Side-chain swaps in a minibinder for a PRC-barrel protein

The target is a PRC-barrel domain-containing protein from Geodermatophilaceae, possibly a single domain of it: MTADFWNFRDFRPVSAGDIDLSGFEVMGRDGSIGVVDKATNKVSASYLVVDTGDWRPHHQVILPAFTVERMDSEGRVVFVDRTRKEIEDAPDVTRAEMRAARFKDRLSGYYHGLYDTGL

The starting design is a 94-residue minibinder: SKLEKVLRLARWMKRNPKANEKKLVKAAIAAFKFAYKREKEKRKSGELTEKEKKLFERMHRLLYRIYSHANNSKKVLKLAEKLEKVLKELIAEQ

Structure prediction before any mutation:
Amino acid sequence: MTADFWNFRDFRPVSAGDIDLSGFEVMGRDGSIGVVDKATNKVSASYLVVDTGDWRPHHQVILPAFTVERMDSEGRVVFVDRTRKEIEDAPDVTRAEMRAARFKDRLSGYYHGLYDTGL
Amino acid sequence: SKLEKVLRLARWMKRNPKANEKKLVKAAIAAFKFAYKREKEKRKSGELTEKEKKLFERMHRLLYRIYSHANNSKKVLKLAEKLEKVLKELIAEQ
Repeated sequence: MTADFWNFRDFRPVSAGDIDLSGFEVMGRDGSIGVVDKATNKVSASYLVVDTGDWRPHHQVILPAFTVERMDSEGRVVFVDRTRKEIEDAPDVTRAEMRAARFKDRLSGYYHGLYDTGL
Repeated sequence: SKLEKVLRLARWMKRNPKANEKKLVKAAIAAFKFAYKREKEKRKSGELTEKEKKLFERMHRLLYRIYSHANNSKKVLKLAEKLEKVLKELIAEQ
């Protein structure tokens, strides 16, 4: 059993791949996470890069696409089903790792623990 | 004034728990934005107390649950009642 965190959930009738998510606000379970800098929408390689400016200035986080529970294009909001602390505790991804796209295994391991325990 | 707008939205949801899911989601999103703007103002001014931080977190969790359960009027009603209570307490802390 391997949860595929790198694909968006089914948001019928709207597909996340058909919407430019840049600039959307990201809301977690307990508060704002930040603003989407960019989103990559490729099979098994989908994720958000989010600027966390208000609570971690000058920092970005990678959110695997599966963390997105819902999106609202009219309100320009993405809802993720994780807390600020859970996202903050995720393994740090360096700029070099972002450029090389070398982060999926570590983040998959981390988020697997969260979704398997129901938190 | 921003928290009063959130309170009005909470009361609307309490009175209209069977409203169309899209309308309830829209109301929850508006409440998120007003609440976020007020929280940001207090953080920027250095006036955000630990009690207020906990109240804002509780409010955000309730709003998240309302949008998640917007098609369940019994849950919307119960969550909106709790949201109103948290909002009254948060406004009293201003």

The site is mostly strands and loops. Target M27, V77 and F79 offer nonpolar surface, surrounded by acidic residues such as D30, D54, E69, D72 and E74 and by basic R29, R70 and R84. The binder meets it with helices 2 and 3. All structures and binding outcomes here come from computation, and none is measured. Each round alters the running best and is compared with it.

Round 1. E57N+H60R is predicted to be very harmful. In helix 3, binder E57 sits near the like-charged target D30, and H60 rests against target D30 and G31. The variant has no reliable binding pose. Arginine may fit poorly where the compact ring lay, but the two swaps cannot be judged separately.

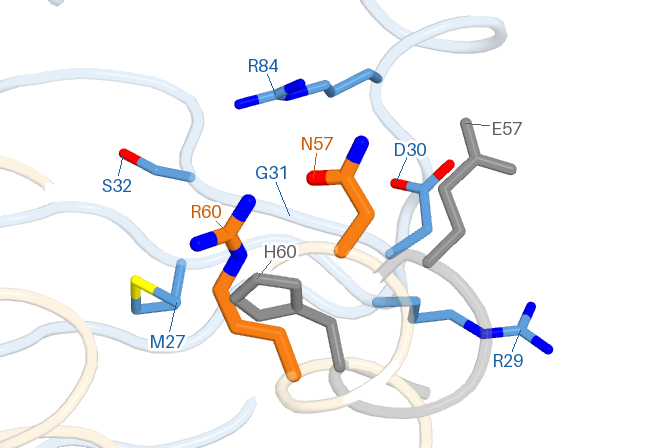
E57N+H60R near target D30 and G31, with old side chains in gray, new ones in orange and target residues in blue. Throughout, dashed lines are the polar contacts of just the one model drawn; the description keeps to bonds found in a majority of the models.

Round 2. With Y64E, predicted affinity decreases sharply. Binder Y64, in helix 3, lies against target G28, R29 and F79 through D81, and hydrogen-bonds to E69 and the backbone of V80 and D81. With glutamate, the binder cannot be placed with confidence. The likely cost is losing a broad ring while bringing negative charge near target E69 and D81.

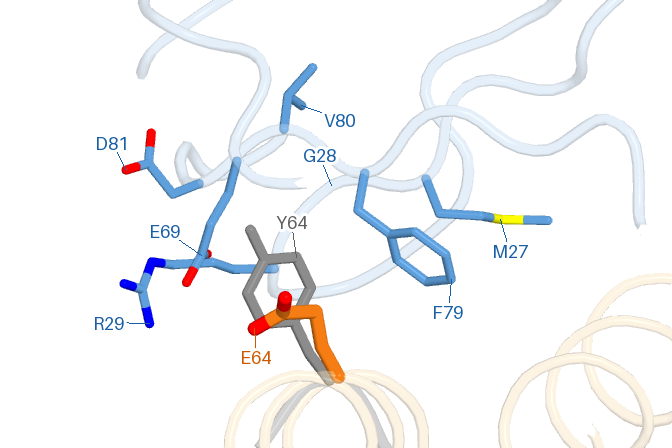
Y64E laid onto the earlier design's pose, with target G28, R29, E69, F79, V80 and D81.

Round 3. S68K comes out ahead in the prediction and becomes the running best. The helix 3 serine hardly reaches target E69, whereas the longer, positive lysine forms a salt bridge with it. Binder Y67 also gains a hydrogen bond to E69. These gains apparently outweigh binder Y64 losing its contacts with target G28, F79 and the V80 backbone.

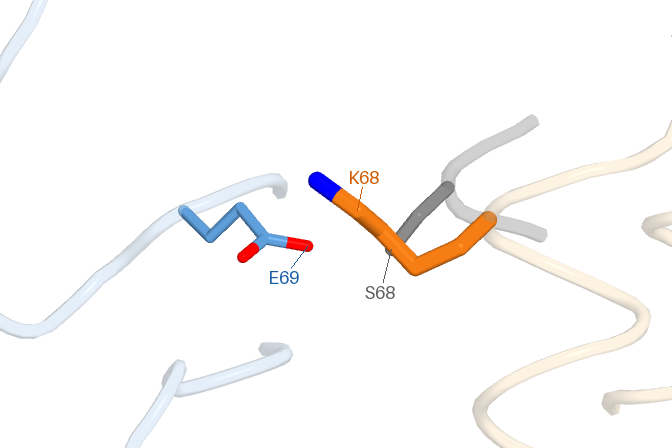
S68K beside target E69.

Round 4. R43V is predicted to be deleterious. Binder R43, in helix 2, leans on target W55, though it is also near the positive R84. Valine only grazes target D54. The long side chain's reach seems worth more than relief from charge repulsion.

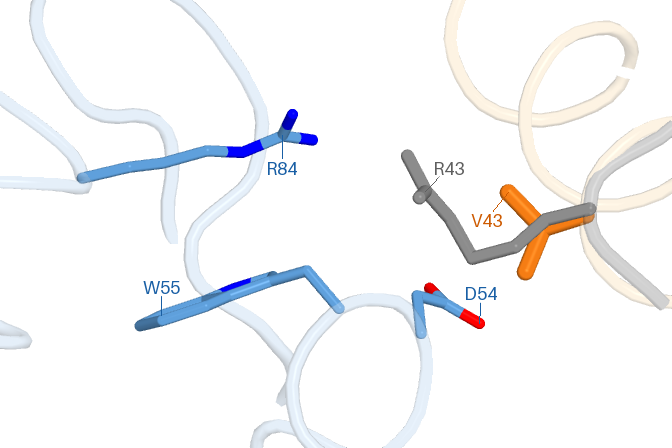
R43V with target D54, W55 and R84.

Round 5. Predicted affinity decreases with K40Q. The helix 2 lysine lies against target D54, which glutamine scarcely contacts. Binder Y36 also loses D54, while K44 picks it up. A positive side chain probably suits this acidic loop better, even without a salt bridge.

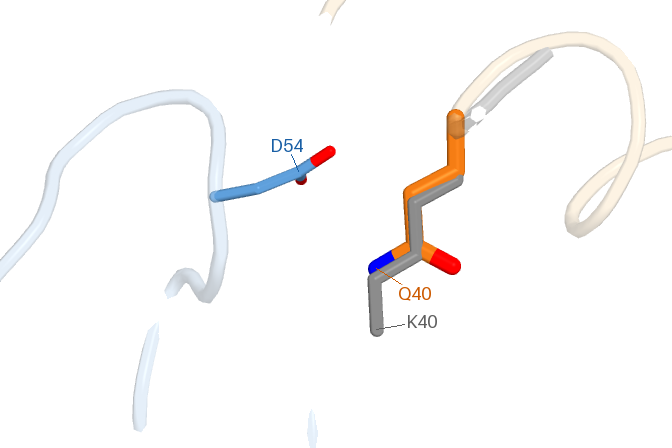
K40Q beside target D54.

Round 6. K33I comes out behind in the prediction. From helix 2, lysine touches target E25 and hydrogen-bonds to the G75 backbone. Isoleucine trades both for contact with target V77. Binder Y36 gains a hydrogen bond to E25, but binder V25 loses target R70 and E39 loses its bridge to target R84. The nonpolar contact seems a poor substitute for lysine's polar tip.

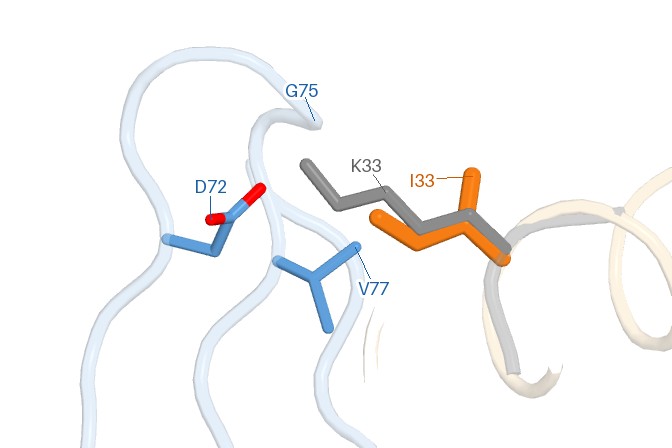
K33I with target D72, G75 and V77, the old binder laid onto the new pose.

Round 7. K22R is predicted to be beneficial and is carried forward. In the running best, this helix 2 lysine has no stable partner, while arginine lies against target E74 and forms a salt bridge. The charge is unchanged, so the longer reach and broader head of arginine plausibly explain the gain. Binder F32 also shifts from target F79 to S32.

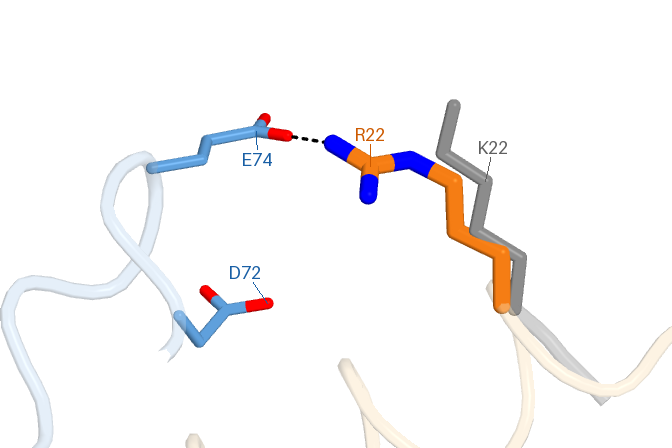
K22R near target D72 and E74.

Round 8. R22N+K33R falls far behind in the prediction. Asparagine gives up the bridge to target E74 and merely brushes R70. Arginine at binder position 33 only skims target E25, G75 and V77, without lysine's backbone hydrogen bond. Binder E21 also loses its bridge to target R70. Either swap could be responsible, since both weaken an existing contact.

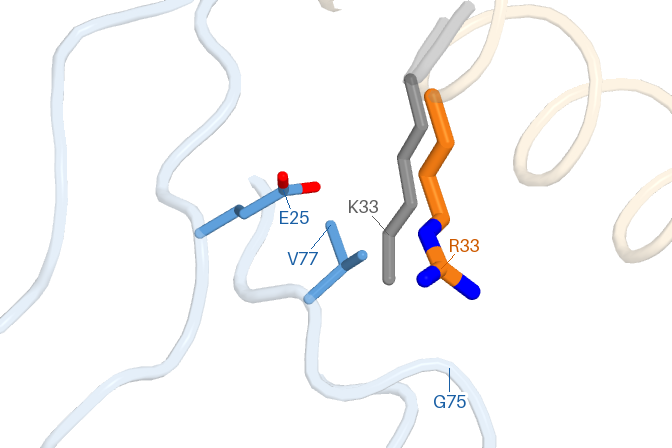
K33R, from R22N+K33R, with target E25, G75 and V77.

Round 9. Y67R is predicted to be strongly deleterious. The helix 3 tyrosine rests on target R70 and F79 and hydrogen-bonds to E69. Arginine keeps F79 and bridges to E69, but puts positive charge beside R70. The pose shifts, and although some new contacts form, binder E21 loses its bridge to target R70, and R22 and K26 lose theirs to target E74. The local salt bridge appears too small a return for this disruption.

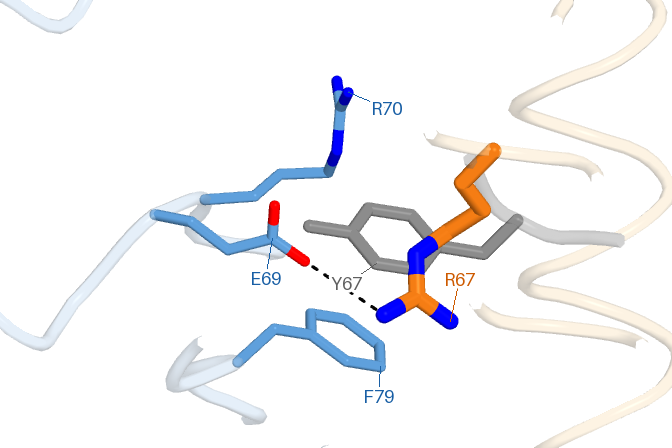
Y67R among target E69, R70 and F79.

Round 10. A large decrease in predicted affinity follows I29T+K68S. Binder I29, in helix 2, covers target D72 and F79. Threonine hydrogen-bonds to D72 and touches V77, but leaves F79. Serine at 68 gives up the bridge to target E69, and binder Y64 regains the contacts it lost in round 3. Undoing that round's swap probably explains part of the drop, so the cost of I29T alone is unknown.

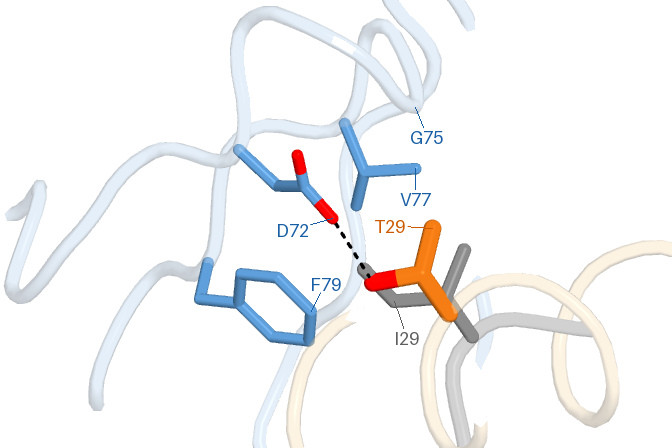
I29T, from I29T+K68S, with target D72, G75, V77 and F79.

Round 11. E57P is predicted to be harmful. Proline removes the negative charge near target D30 and makes little contact itself. Binder R43, which in the running best touches target W55 and bridges to D54, loses both. Proline lacks a backbone hydrogen-bond donor and may disturb helix 3, with effects that reach helix 2.

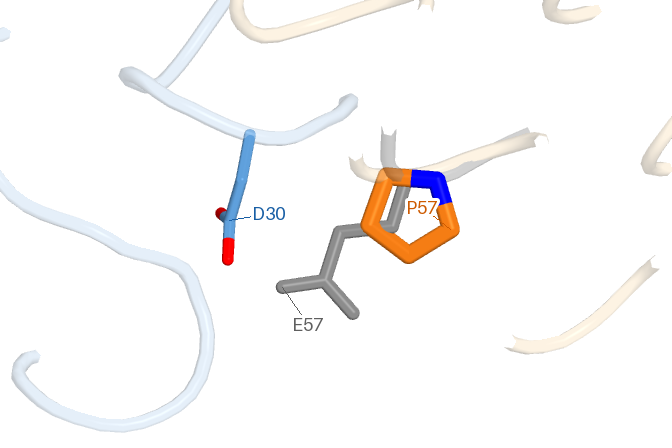
E57P near target D30.

Round 12. R43E comes out far behind in the prediction. Arginine's contact with target W55 and its bridge to D54 give way to a negative charge beside D54, with no compensating bridge to target R84. Together with the smaller loss for valine, this suggests that the position needs reach and positive charge.

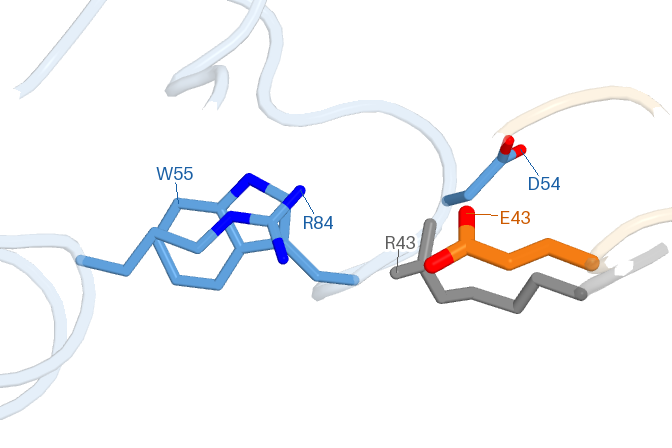
R43E with target D54, W55 and R84.

Round 13. E21R+R61Y is predicted to be severely harmful. Binder E21, in helix 2, bridges to target R70, and R61, in helix 3, bridges to target D30. The swaps remove both pairings, and no dependable pose emerges. Arginine at 21 might also repel R70, but neither swap can be singled out.

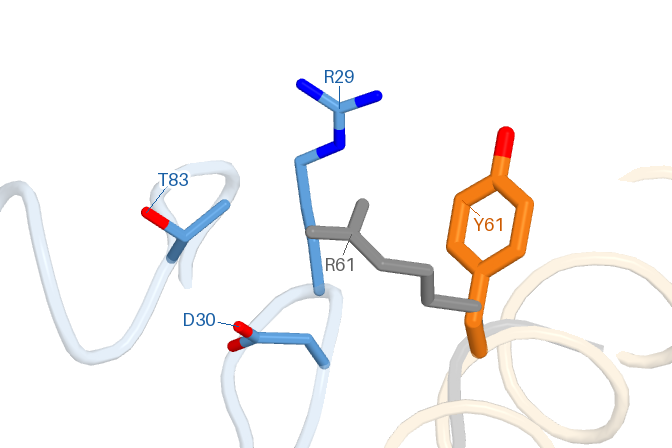
R61Y, from E21R+R61Y, with target R29, D30 and T83.

Round 14. Predicted affinity decreases steeply with E57N+Y64R. Asparagine has little contact with target D30. Where tyrosine touches target R29 and hydrogen-bonds to E69, arginine bridges to E69, touches R29 and F79, and bonds to the backbone of M27, G28 and V80. Those local contacts do not explain the drop. Helix 2 may pay for them, as binder E21 and V25 lose target R70 and I29 loses F79, although F32 regains it. The share due to each swap is unresolved.

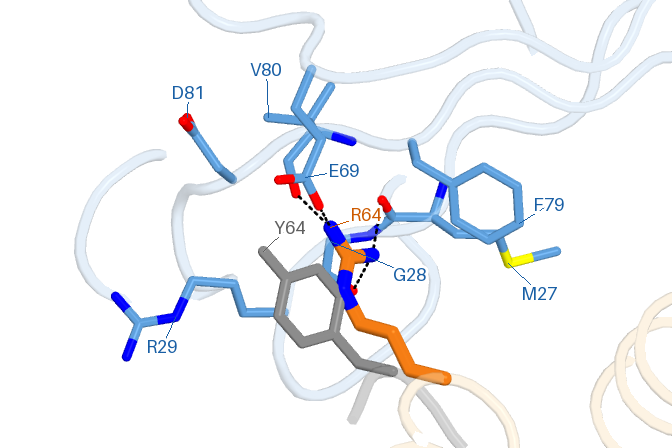
Y64R, from E57N+Y64R, with target M27, G28, R29, E69, F79 and V80.

Round 15. F32H is predicted to be highly deleterious. The helix 2 phenylalanine sits on target M27 and S32, whereas histidine touches F79 instead. Binder E21 and R22 lose their bridges to target R70 and E74, and K33 loses target E25. A larger, nonpolar ring against M27 seems to keep the helix seated.

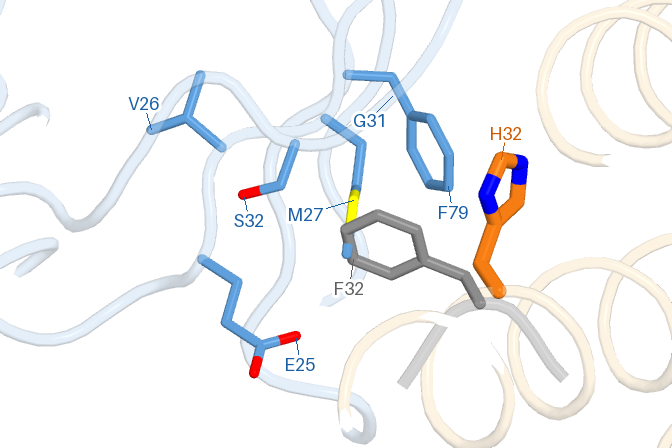
F32H with target M27, S32 and F79.

Round 16. Y36A+Y67H is predicted to be helpful, and both swaps enter the running best. In helix 2, alanine gives up tyrosine's hydrogen bond to target D54 and most of its contact with target S32. Histidine at 67 loses the bond to target E69 but stays on R70 and F79, and its backbone hydrogen-bonds to R70. Binder Y64 gains contact with target M27, G28 and F79. Smaller side chains may let the binder settle closer, though neither swap can take the credit alone.

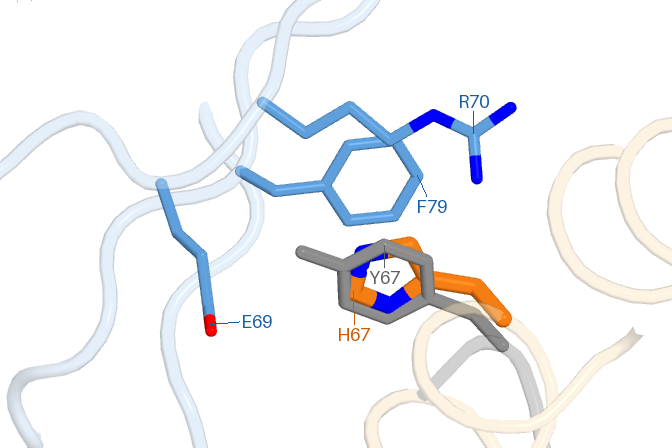
Y67H, from Y36A+Y67H, with target E69, R70 and F79.

Round 17. F32K+H67M ends up far behind in the prediction. Lysine touches target M27 and F79 but leaves S32, bringing charge to a nonpolar patch. Methionine keeps target R70 but loses F79 and the backbone hydrogen bond. The pose shifts: binder K33 gains a bridge to target D72, while R22 and K26 lose their bridges to the D72 and E74 pair. Losing either ring could account for this.

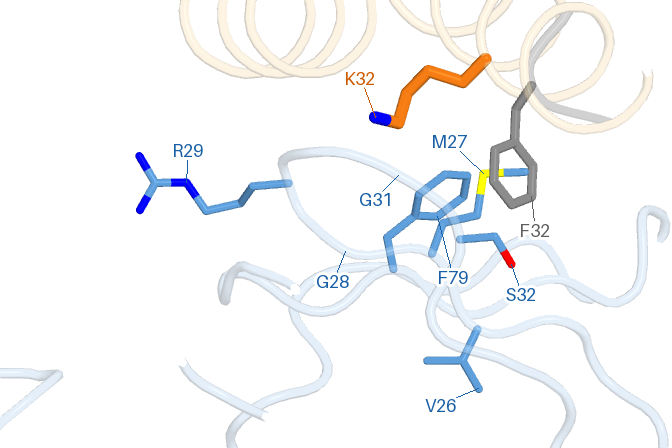
F32K, from F32K+H67M, with target M27, S32 and F79.

Round 18. E57K+R61N is predicted to be neutral, so the running best stands. Lysine replaces a like charge near target D30 with direct contact. Asparagine gives up arginine's bridge to D30, removes a positive charge near target R29, and hydrogen-bonds to the R29 backbone. The effects may cancel, since a positive side chain still faces D30.

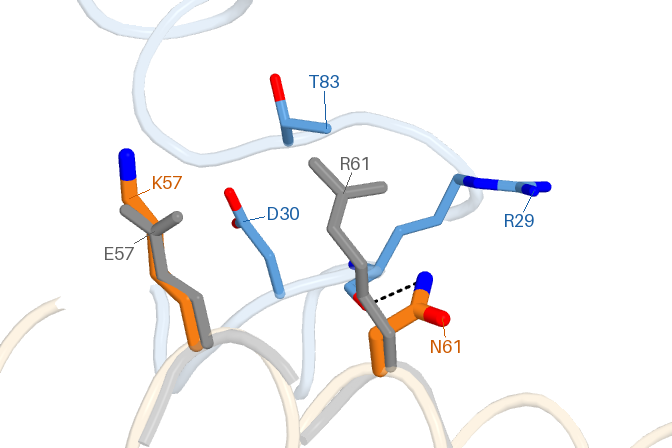
E57K+R61N near target R29 and D30.

Round 19. V25R is predicted to be harmless, but brings no clear gain and is not kept. The helix 2 valine touches target R70, while arginine only grazes D72. Binder R22 loses its bridge to D72, and H67 trades its earlier contacts with target R70 for side-chain hydrogen bonds to R70 and D72. The rearrangement seems roughly an even exchange.

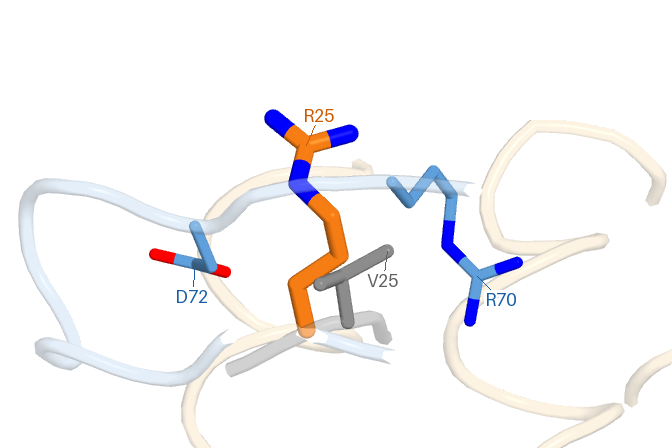
V25R near target R70 and D72.

The best design overall carries K22R+Y36A+Y67H+S68K and comes out far ahead of the start in the prediction, with a confidently modelled interface: SKLEKVLRLARWMKRNPKANERKLVKAAIAAFKFAAKREKEKRKSGELTEKEKKLFERMHRLLYRIHKHANNSKKVLKLAEKLEKVLKELIAEQ

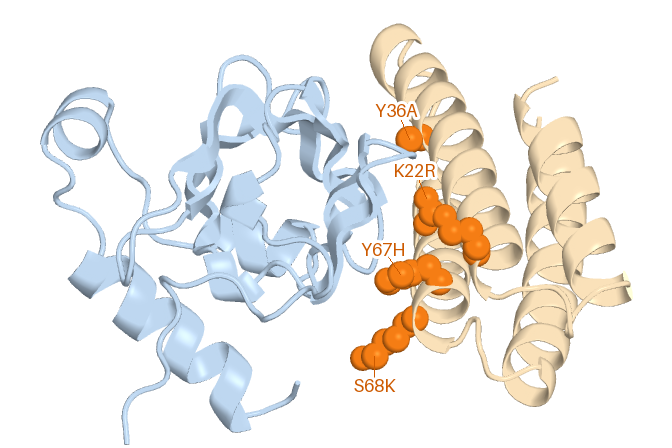
The final complex, with the target in pale blue, the binder in pale orange and side chains that differ from the start as orange spheres.

For this target, the predictions favor an aromatic center: binder F32 on target M27, and Y64 across target M27 to R29 and F79 to D81. Binder I29 and H67 also cover target F79, although their support comes from paired swaps. Position 67 appears to suit a neutral ring beside target R70, and alanine serves at 36 alongside H67.

Around that center, the predictions favor long, positive side chains facing the target's acids: binder R22 at D72 and E74, K33 at E25 and the G75 backbone, K40 and R43 at D54, and K68 at E69. Binder K26 and R61 add bridges to target E74 and D30, and E39 pairs with target R84. Position 25 tolerates arginine, and 57 and 61 tolerate the joint change to lysine and asparagine.

The predictions disfavor charged replacements for the central rings, histidine at 32, isoleucine at 33, glutamine at 40, a short or acidic side chain at 43, and proline at 57. A new salt bridge tends to be favored when it adds to the existing pose, and disfavored when it displaces contacts along helix 2.